# Changing an antibody Fv against a RelE/ParE family toxin

The target is a type II toxin-antitoxin RelE/ParE family toxin from the Bacteroidota/Chlorobiota group: MGMRIYWTQTALTNLEDIFEYYKLNTTLKVARKLVKEIVATTLLLQNRPKIGRKEELLHDRKLEYRFLVVRNYKIIYWTEDNYIKIATVFDTRQDPGEIEKTL

The starting binder is an antibody Fv: VH: EVQLVESGGGLVQPGGSLRLSCAASGFTESVYFMHWVRQAPGKGLEWVASILSTNSLISYADSVKGRFTISADTSKNTAYLQMNSLRAEDTAVYYCAREEEDDSGDGDDELDYWGQGTLVTVSS VL: DIQMTQSPSSLSASVGDRVTITCRASQSVVFNLAWYQQKPGKAPKLLIYSASVRESGVPSRFSGSRSGTDFTLTISSLQPEDFATYYCQQEFMYPSTFGQGTKVEIK

This is the structural model for those sequences.
Amino acid sequence: MGMRIYWTQTALTNLEDIFEYYKLNTTLKVARKLVKEIVATTLLLQNRPKIGRKEELLHDRKLEYRFLVVRNYKIIYWTEDNYIKIATVFDTRQDPGEIEKTL
Amino acid sequence: EVQLVESGGGLVQPGGSLRLSCAASGFTESVYFMHWVRQAPGKGLEWVASILSTNSLISYADSVKGRFTISADTSKNTAYLQMNSLRAEDTAVYYCAREEEDDSGDGDDELDYWGQGTLVTVSS
Amino acid sequence: DIQMTQSPSSLSASVGDRVTITCRASQSVVFNLAWYQQKPGKAPKLLIYSASVRESGVPSRFSGSRSGTDFTLTISSLQPEDFATYYCQQEFMYPSTFGQGTKVEIK
């Protein structure tokens, strides 16, 4: 069957921050819908772990990072054993160099 | 008006097989999640399997992996649970549940529908 | 896998009492927590979804709240028809998991 999704603590914190930001600055409905869309997009990886593009900013890392895009967010992940590991959910409106600092 | 009806339960010997059906009527959405949830006599609820109606995004509980197969036939508005290599601990009432999102209006209402269940008894 | 630890396993209360049931997730499930009510011989009924949103038709005495990984179902004034077993369920990631249930008995 498909691989399992594992959310790192960093990625969970990113989701929590995204949720809280939109809850405060728009509505609870908008915040819920955005987070659900991000999580649902990761489910595509279960049977197709390589559909994300390679993250060129991290090409020199030991792990092969890939990403999917949802709205303004990059979902950065790698595969390990039978897991899709979500490394971070990055806001593309920020400096891309922040990705390199955290991973 | 909307309805989910489980069928296919019954008495079966250990190692046997059953196929459960969850027939839906009155629904208009073509994309939705279907879930199977079971409850052993006197016990709590246990999630068993889920599927997106397009036969994708399939997930199973560890207790049933390799033995159970979930599928959906949208042309018949029916979801299935094929249960093989049945064990005594699979004895339960099996519920199907349908999860849709109402994308209309200001509320992002989650629509949740349950059947009344079908009993599966696995006994020597 | 995310473990949901529900407490208490049972309680007895009088009509009019405020009842609180808690559910703790072993890791963040963000807001993806549902509360169900189940009466004997019946299918579960959704009360609260997304931690705090009341399903249509559910009486206003039912409310849900979240503090980090701790989730609470509150019945502000217990009624005789609230005798049931209550379950939490996380729907954040698969495998989806239920708490063990809380049986509420009316004194």
């Amino acid at each position: 069957m498909g691989m399992r999704i594992y959310w790192t603590q960093t990625a969970l914190t990113n989701l929590e921050d995204i949720f809280e930001y939109y809850k405060l600055n728009t509505t609870l409905k908008v915040a819920r819908k955005l987070v659900k869309e991000i999580v649902a997009t990761t489910l595509l990886l279960q049977n197709r772990p390589k559909i994300g593009r390679k993250e060129e900013l991290l090409h020199d890392r030991k792990l092969e990072y890939r990403f999917l895009v949802v709205r303004n967010y990059k979902i950065i992940y790698w595969t390990e054993d039978n897991y899709i590991k979500i490394a971070t959910v990055f806001d593309t409106r920020q400096d891309p160099g922040e990705i390199e600092k955290t991973l | 008006e909307v309805q989910l009806v489980e069928s296919g339960g019954g008495l079966v010997q250990p190692g046997g097989s059953l196929r459960l059906s969850c027939a839906a009527s009155g629904f208009t959405e073509s994309v939705y999640f279907m879930h199977w949830v079971r409850q052993a006599p006197g016990k709590g609820l246990e999630w068993v399997a889920s599927i997106l109606s397009t036969n994708s995004l399939i997930s199973y509980a560890d207790s049933v992996k390799g033995r159970f197969t979930i599928s959906a036939d949208t042309s018949k508005n029916t979801a299935y649970l094929q249960m093989n290599s049945l064990r005594a601990e699979d004895t339960a009432v099996y519920y199907c549940a349908r999860e849709e999102e109402d994308d209309s209006g200001d509320g992002d209402d989650e629509l949740d529908y349950w059947g009344q269940g079908t009993l599966v008894t696995v006994s020597s | 896998d995310i473990q949901m630890t529900q407490s208490p396993s049972s309680l007895s209360a009088s009509v009019g009492d405020r009842v609180t049931i808690t559910c703790r997730a072993s890791q963040s499930v963000v807001f993806n927590l549902a509360w169900y009510q189940q009466k004997p011989g019946k299918a579960p009924k959704l009360l609260i979804y997304s931690a705090s949103v009341r399903e249509s038709g559910v009486p206003s005495r039912f409310s849900g709240s979240r503090s980090g990984t701790d989730f609470t179902l509150t019945i502000s004034s217990l009624q005789p028809e609230d005798f049931a077993t209550y379950y939490c369920q996380q729907e954040f990631m698969y495998p989806s998991t239920f708490g063990q249930g809380t049986k509420v008995e009316i004194k």

The site is largely helical. VL covers a hydrophobic patch including target L12, L15, F19, V35 and V39, while VH reaches target L43. Charged target residues R4, E16, R32 and K36 flank these contacts.

Numbering is sequential along each chain. Binder residues are marked VH or VL, and unmarked residues are the target's. Every structure and binding outcome here comes from computation, not experiment. Each variant is compared with the working design, the best one so far.

## VH D108->E/E110->Q

Both CDR-H3 acids make glancing contacts, VH D108 with K29 and R32, and VH E110 with K36. Should this pair be considered a gain-of-binding variant?

No, it is predicted to lose binding and is dropped. The pose shifts, and neither new residue keeps a steady contact. Removing an acid near basic residues may contribute.

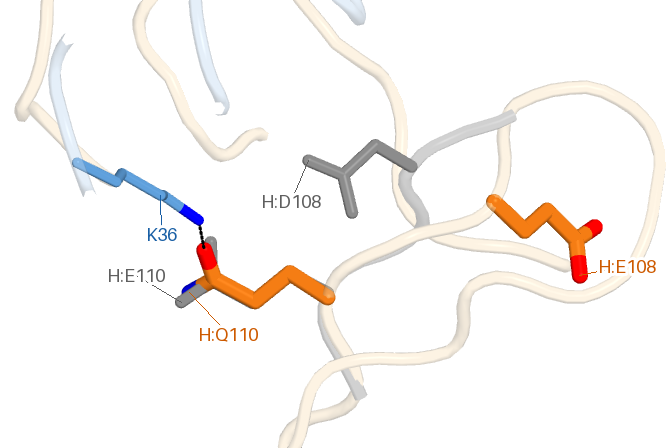
VH D108->E/E110->Q near K36, with the old binder laid onto the new pose; old side chains are gray, new ones orange and target residues blue. Throughout, dashed lines are the polar contacts of just the one model drawn; the text counts only contacts that most of the models share.

## VH N55->K/VL V53->I

VH N55 has no steady contact, and VL V53 in CDR-L2 rests against R32. Is binding stronger or weaker?

Stronger, by prediction, and both changes join the working design. VH K55 makes no lasting contact. VL I53 still meets R32, which gains a hydrogen bond from VL S50. The larger side chain may help seat the arginine, though neither change is tested alone.

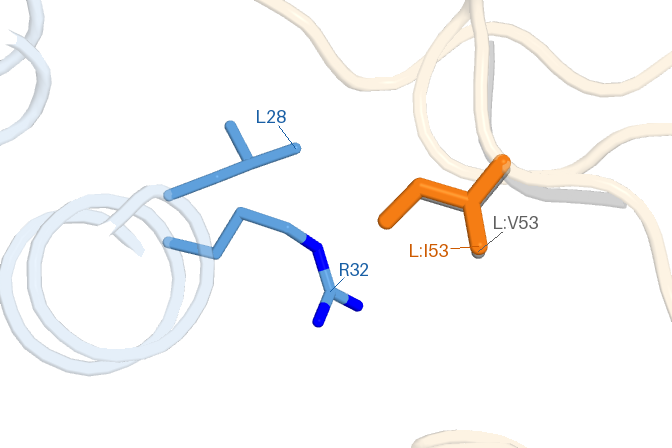
VL V53->I with target L28 and R32.

## VH S56->G/VL Y94->F

VH S56 in CDR-H2 grazes N47, and VL Y94 in CDR-L3 has no steady partner. Would you expect these changes to loosen the binder's hold?

No, the modelled hold tightens, and both are kept. VH G56 has no steady contact, while VL F94 now lies against L43. A ring without its hydroxyl plausibly suits that leucine, but the glycine may also matter.

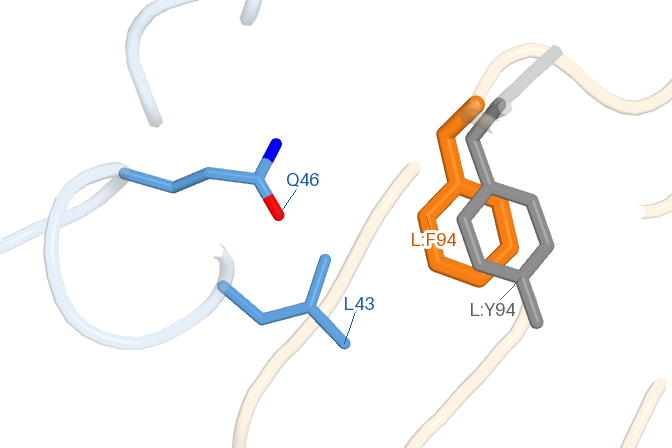
VL Y94->F with target L43 and Q46.

## VH S59->V/VL V30->P

VH S59 in CDR-H2 brushes Q46, and VL V30 in CDR-L1 packs against L15, E16 and F19. Does this variant gain binding?

No, it loses a great deal of predicted binding and is set aside. VH V59 reaches L43, but VH L57 leaves it as the pose shifts. VL P30 meets L12 and E16, giving up L15 and F19, and VL S28 loses its hydrogen bond to E16. Proline may distort CDR-L1.

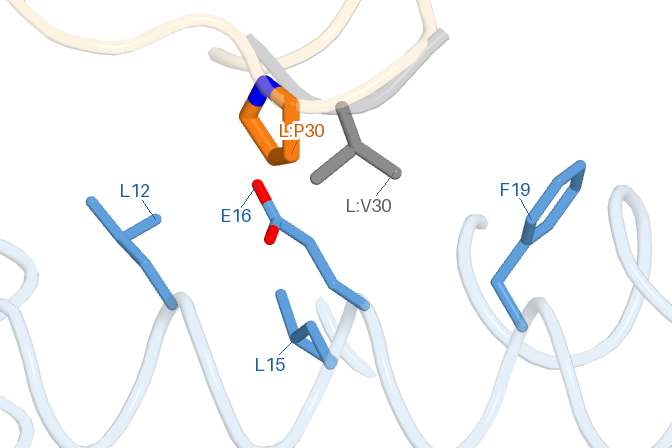
VL V30->P with target L12, L15, E16 and F19.

## VL F31->K

This CDR-L1 ring sits among F19, R32, V35 and K36. Which word fits binding with lysine here, stronger or weaker?

Weaker, as computed, so phenylalanine stays. VL K31 keeps F19 and forms a salt bridge with E20, but loses the other partners, and the pose moves. The new charge pair apparently cannot replace a ring that covers both hydrophobic residues and the stems of basic ones.

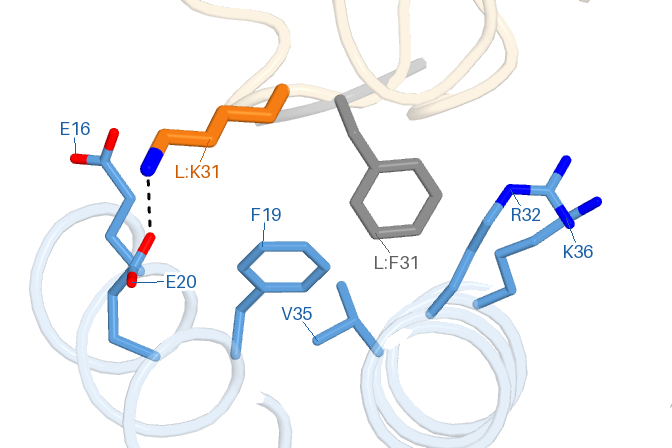
VL F31->K with target E16, F19, E20, R32, V35 and K36.

## VH L57->I/VL E55->Q

VH L57 in CDR-H2 leans on L43, and VL E55 in CDR-L2 has no steady contact. Does the hold loosen?

No, it is predicted to tighten, and both changes carry forward. VH I57 still meets L43, and VL Q55 stays unengaged. The contacts leave the gain unexplained.

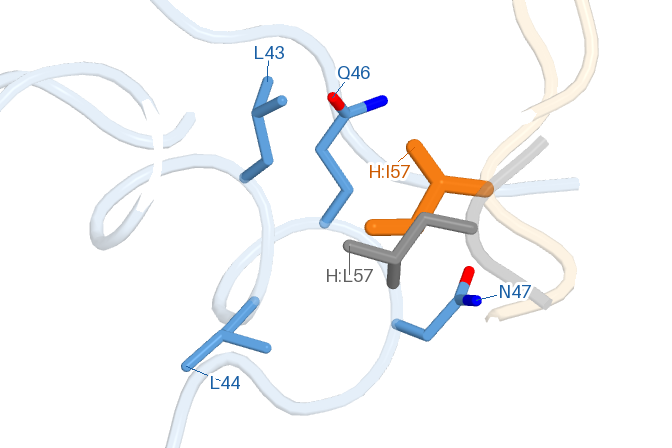
VH L57->I with target L43, L44, Q46 and N47.

## VH G105->I/G107->L

Neither CDR-H3 glycine has a steady contact in the working design. Is this a gain-of-binding variant?

No, modelled binding falls, and the glycines remain. Both new side chains only skim K29. VH E110 gains a salt bridge with R32, but VL S50 and VL I53 lose their packing there. Added bulk may restrict the loop.

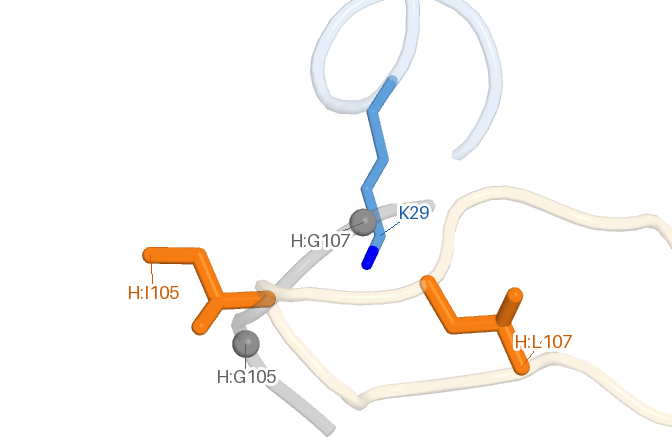
VH G105->I/G107->L near K29, with the old binder laid onto the new pose.

## VH S53->P/VL S52->D

These serines, in CDR-H2 and CDR-L2, have no steady target partner. Is the result stronger or weaker binding?

Much weaker, the prediction says, and the pair is discarded. Neither replacement engages the target, so contacts offer no explanation. An altered loop shape is one possibility.

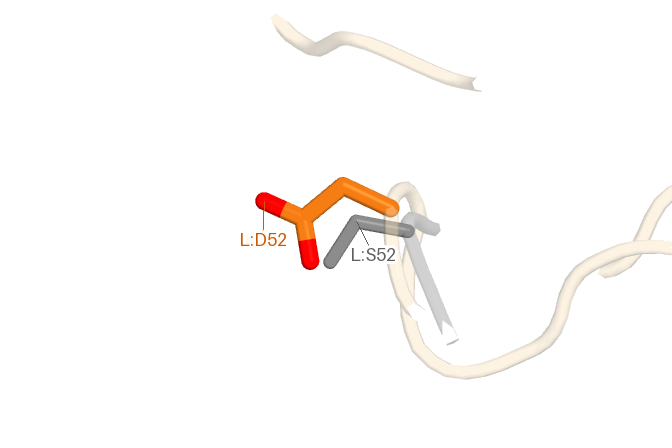
VL S52->D, with no target residue close enough to draw.

## VH G107->A

This CDR-H3 glycine makes no lasting contact. Would you expect an added methyl group to loosen the hold?

Yes, the computed hold loosens, so glycine stays. VH A107 only grazes K29, and VH E110 again pairs with R32. Since even alanine costs something, the loop may need glycine's backbone freedom here.

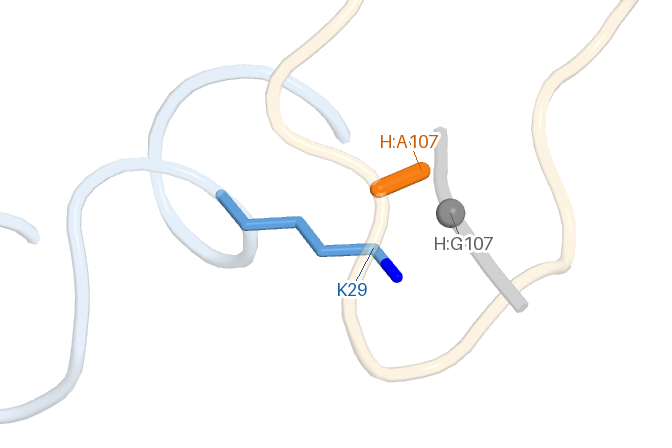
VH G107->A with target K29.

## VH D106->K/VL N32->F

Neither VH D106 in CDR-H3 nor VL N32 in CDR-L1 has a steady contact. Should this count as a gain of binding?

No, predicted binding drops sharply, and neither change is kept. VL F32 packs against R32, V35 and K36, while VH K55 finds E37 and VH K106 finds no steady partner. The pose shifts, breaking the salt bridges from VH D62 to R4 and VH E110 to K36. Reversing a charge in an acidic loop may be unfavorable beside this basic helix.

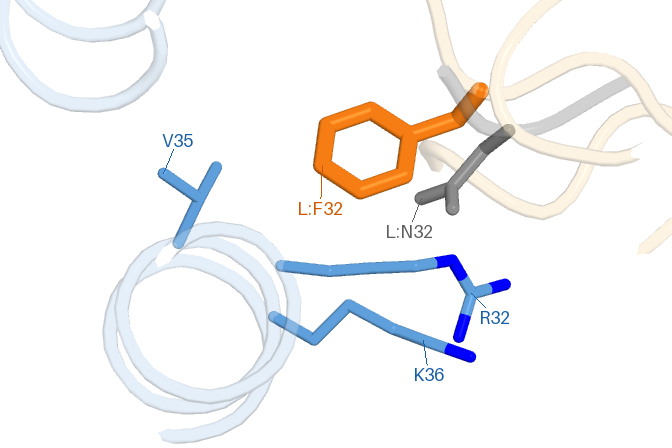
VL N32->F with target R32, V35 and K36.

## VH G105->I/VL N32->F

Both original residues lack steady contacts. With this pairing, is binding stronger or weaker?

Neither; it is predicted to be about equal, and the working design stands. VL F32 settles against V35, K36 and V39, VH F33 reaches L43, and VH I105 stays unengaged. The ring seems to fit, but the extra contacts bring no net benefit.

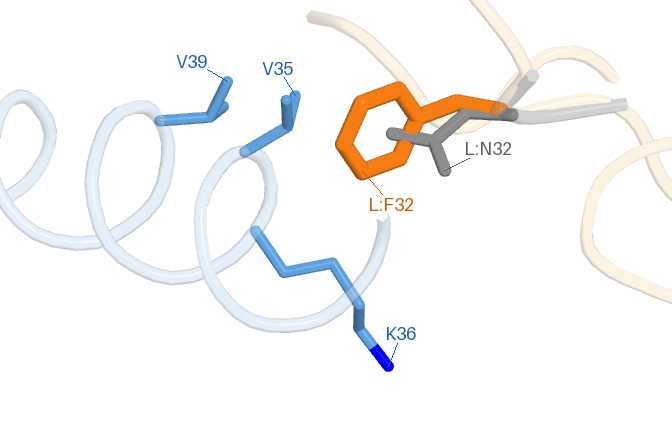
VL N32->F with target V35, K36 and V39.

## VH D109->L/VL N32->F

VH D109 in CDR-H3, like VL N32, has no steady partner at this stage. Does this pair loosen the hold?

Yes, it loosens in the model and is dropped. VL F32 again meets V35, K36 and V39, while VH L109 brushes R32 and K36. Losing an acid near these basic residues is a plausible cause, though that change is never isolated.

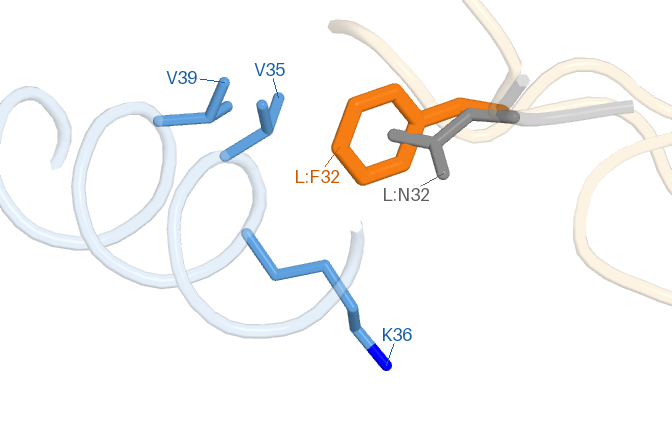
VL N32->F with target V35, K36 and V39.

## VH G107->Q/VL P95->V

VH G107 has no steady contact, and VL P95 in CDR-L3 lightly touches R4. Does this variant gain binding?

No, the predicted loss is large, and both originals stay. Neither replacement holds a contact. The pose shifts, separating VL V30 from F19 and VL F31 from R32. Both changes may disturb loop shape.

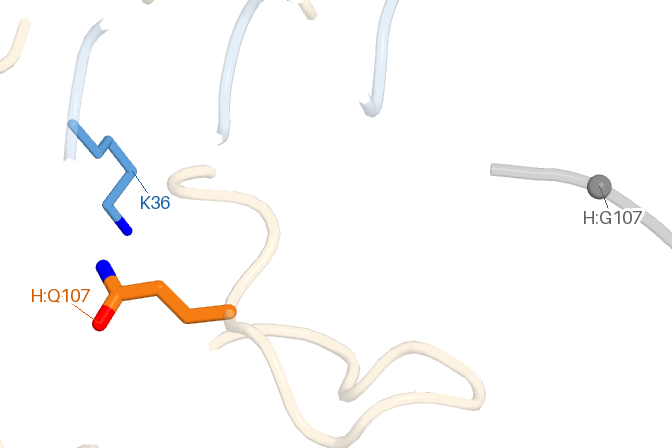
VH G107->Q near K36, with the old binder laid onto the new pose.

## VH T54->S

This CDR-H2 threonine has no steady target contact. Is binding stronger or weaker with serine?

Weaker, by computation, so threonine stays. Serine is equally unengaged, and VH E110 gains a salt bridge with R32. These contacts do not explain the loss.

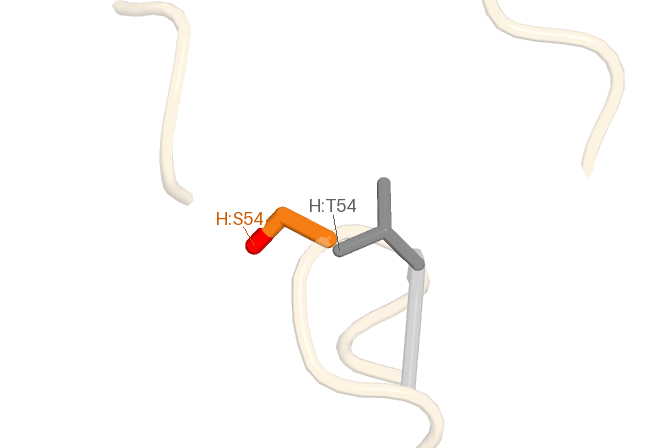
VH T54->S, with no target residue close enough to draw.

## VH S59->N

The CDR-H2 serine only brushes Q46. Would you expect asparagine to loosen the hold?

No, the predicted hold tightens, and the change is kept. VH N59 hydrogen-bonds to Q46, VH I57 adds contact with L44, and VH E110 pairs with R32. The longer polar side chain probably reaches Q46 better. The salt bridge is less telling, since it also appears in weaker-ranked variants.

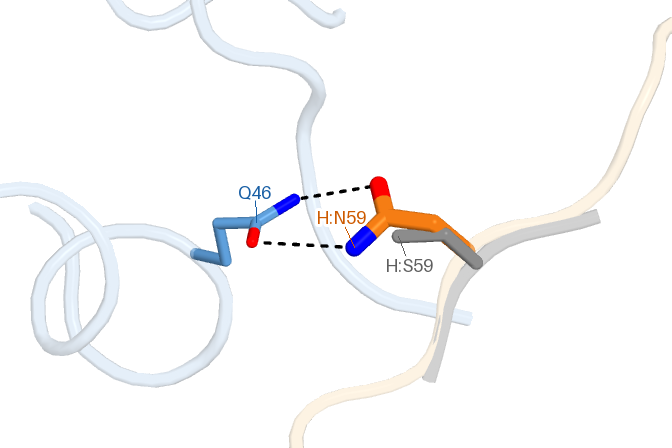
VH S59->N with target Q46.

## The resulting design

The best design carries VH N55->K/S56->G/L57->I/S59->N and VL V53->I/E55->Q/Y94->F. Its modelled interface is confident, and its predicted binding is far better than the starting binder's.

Its sequence is: VH: EVQLVESGGGLVQPGGSLRLSCAASGFTESVYFMHWVRQAPGKGLEWVASILSTKGIINYADSVKGRFTISADTSKNTAYLQMNSLRAEDTAVYYCAREEEDDSGDGDDELDYWGQGTLVTVSS VL: DIQMTQSPSSLSASVGDRVTITCRASQSVVFNLAWYQQKPGKAPKLLIYSASIRQSGVPSRFSGSRSGTDFTLTISSLQPEDFATYYCQQEFMFPSTFGQGTKVEIK

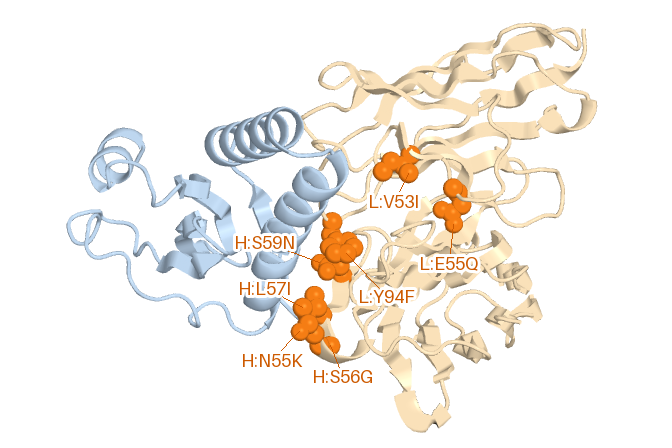
The final complex, with the target pale blue, the binder pale orange and side chains that differ from the start as orange spheres.

## What does this target want from a binder?

The predictions favor a hydrophobic core: VL V30 against L15 and F19, an aromatic VL F31 among F19, R32, V35 and K36, and VL F92 against W7, L12, L15 and V39. Aliphatic side chains at VH I57 and VL I53 cover L43/L44 and R32, respectively.

Around that core, they favor complementary polar groups. Acidic VH E101, VH D109 and VH E110 face R32 and K36, while VH D62 and VL D1 pair with R4. VL R66 and VL S28 hold E16, VL S50 hydrogen-bonds to R32, and VH N59 to Q46.

They disfavor lysine at VL 31, replacing VH G107 and trimming VH T54 to serine. Variants that remove CDR-H3 acids or add or remove loop prolines also fare worse, though always with a second change present. Extra contacts alone do not ensure better predicted binding, especially when the pose shifts.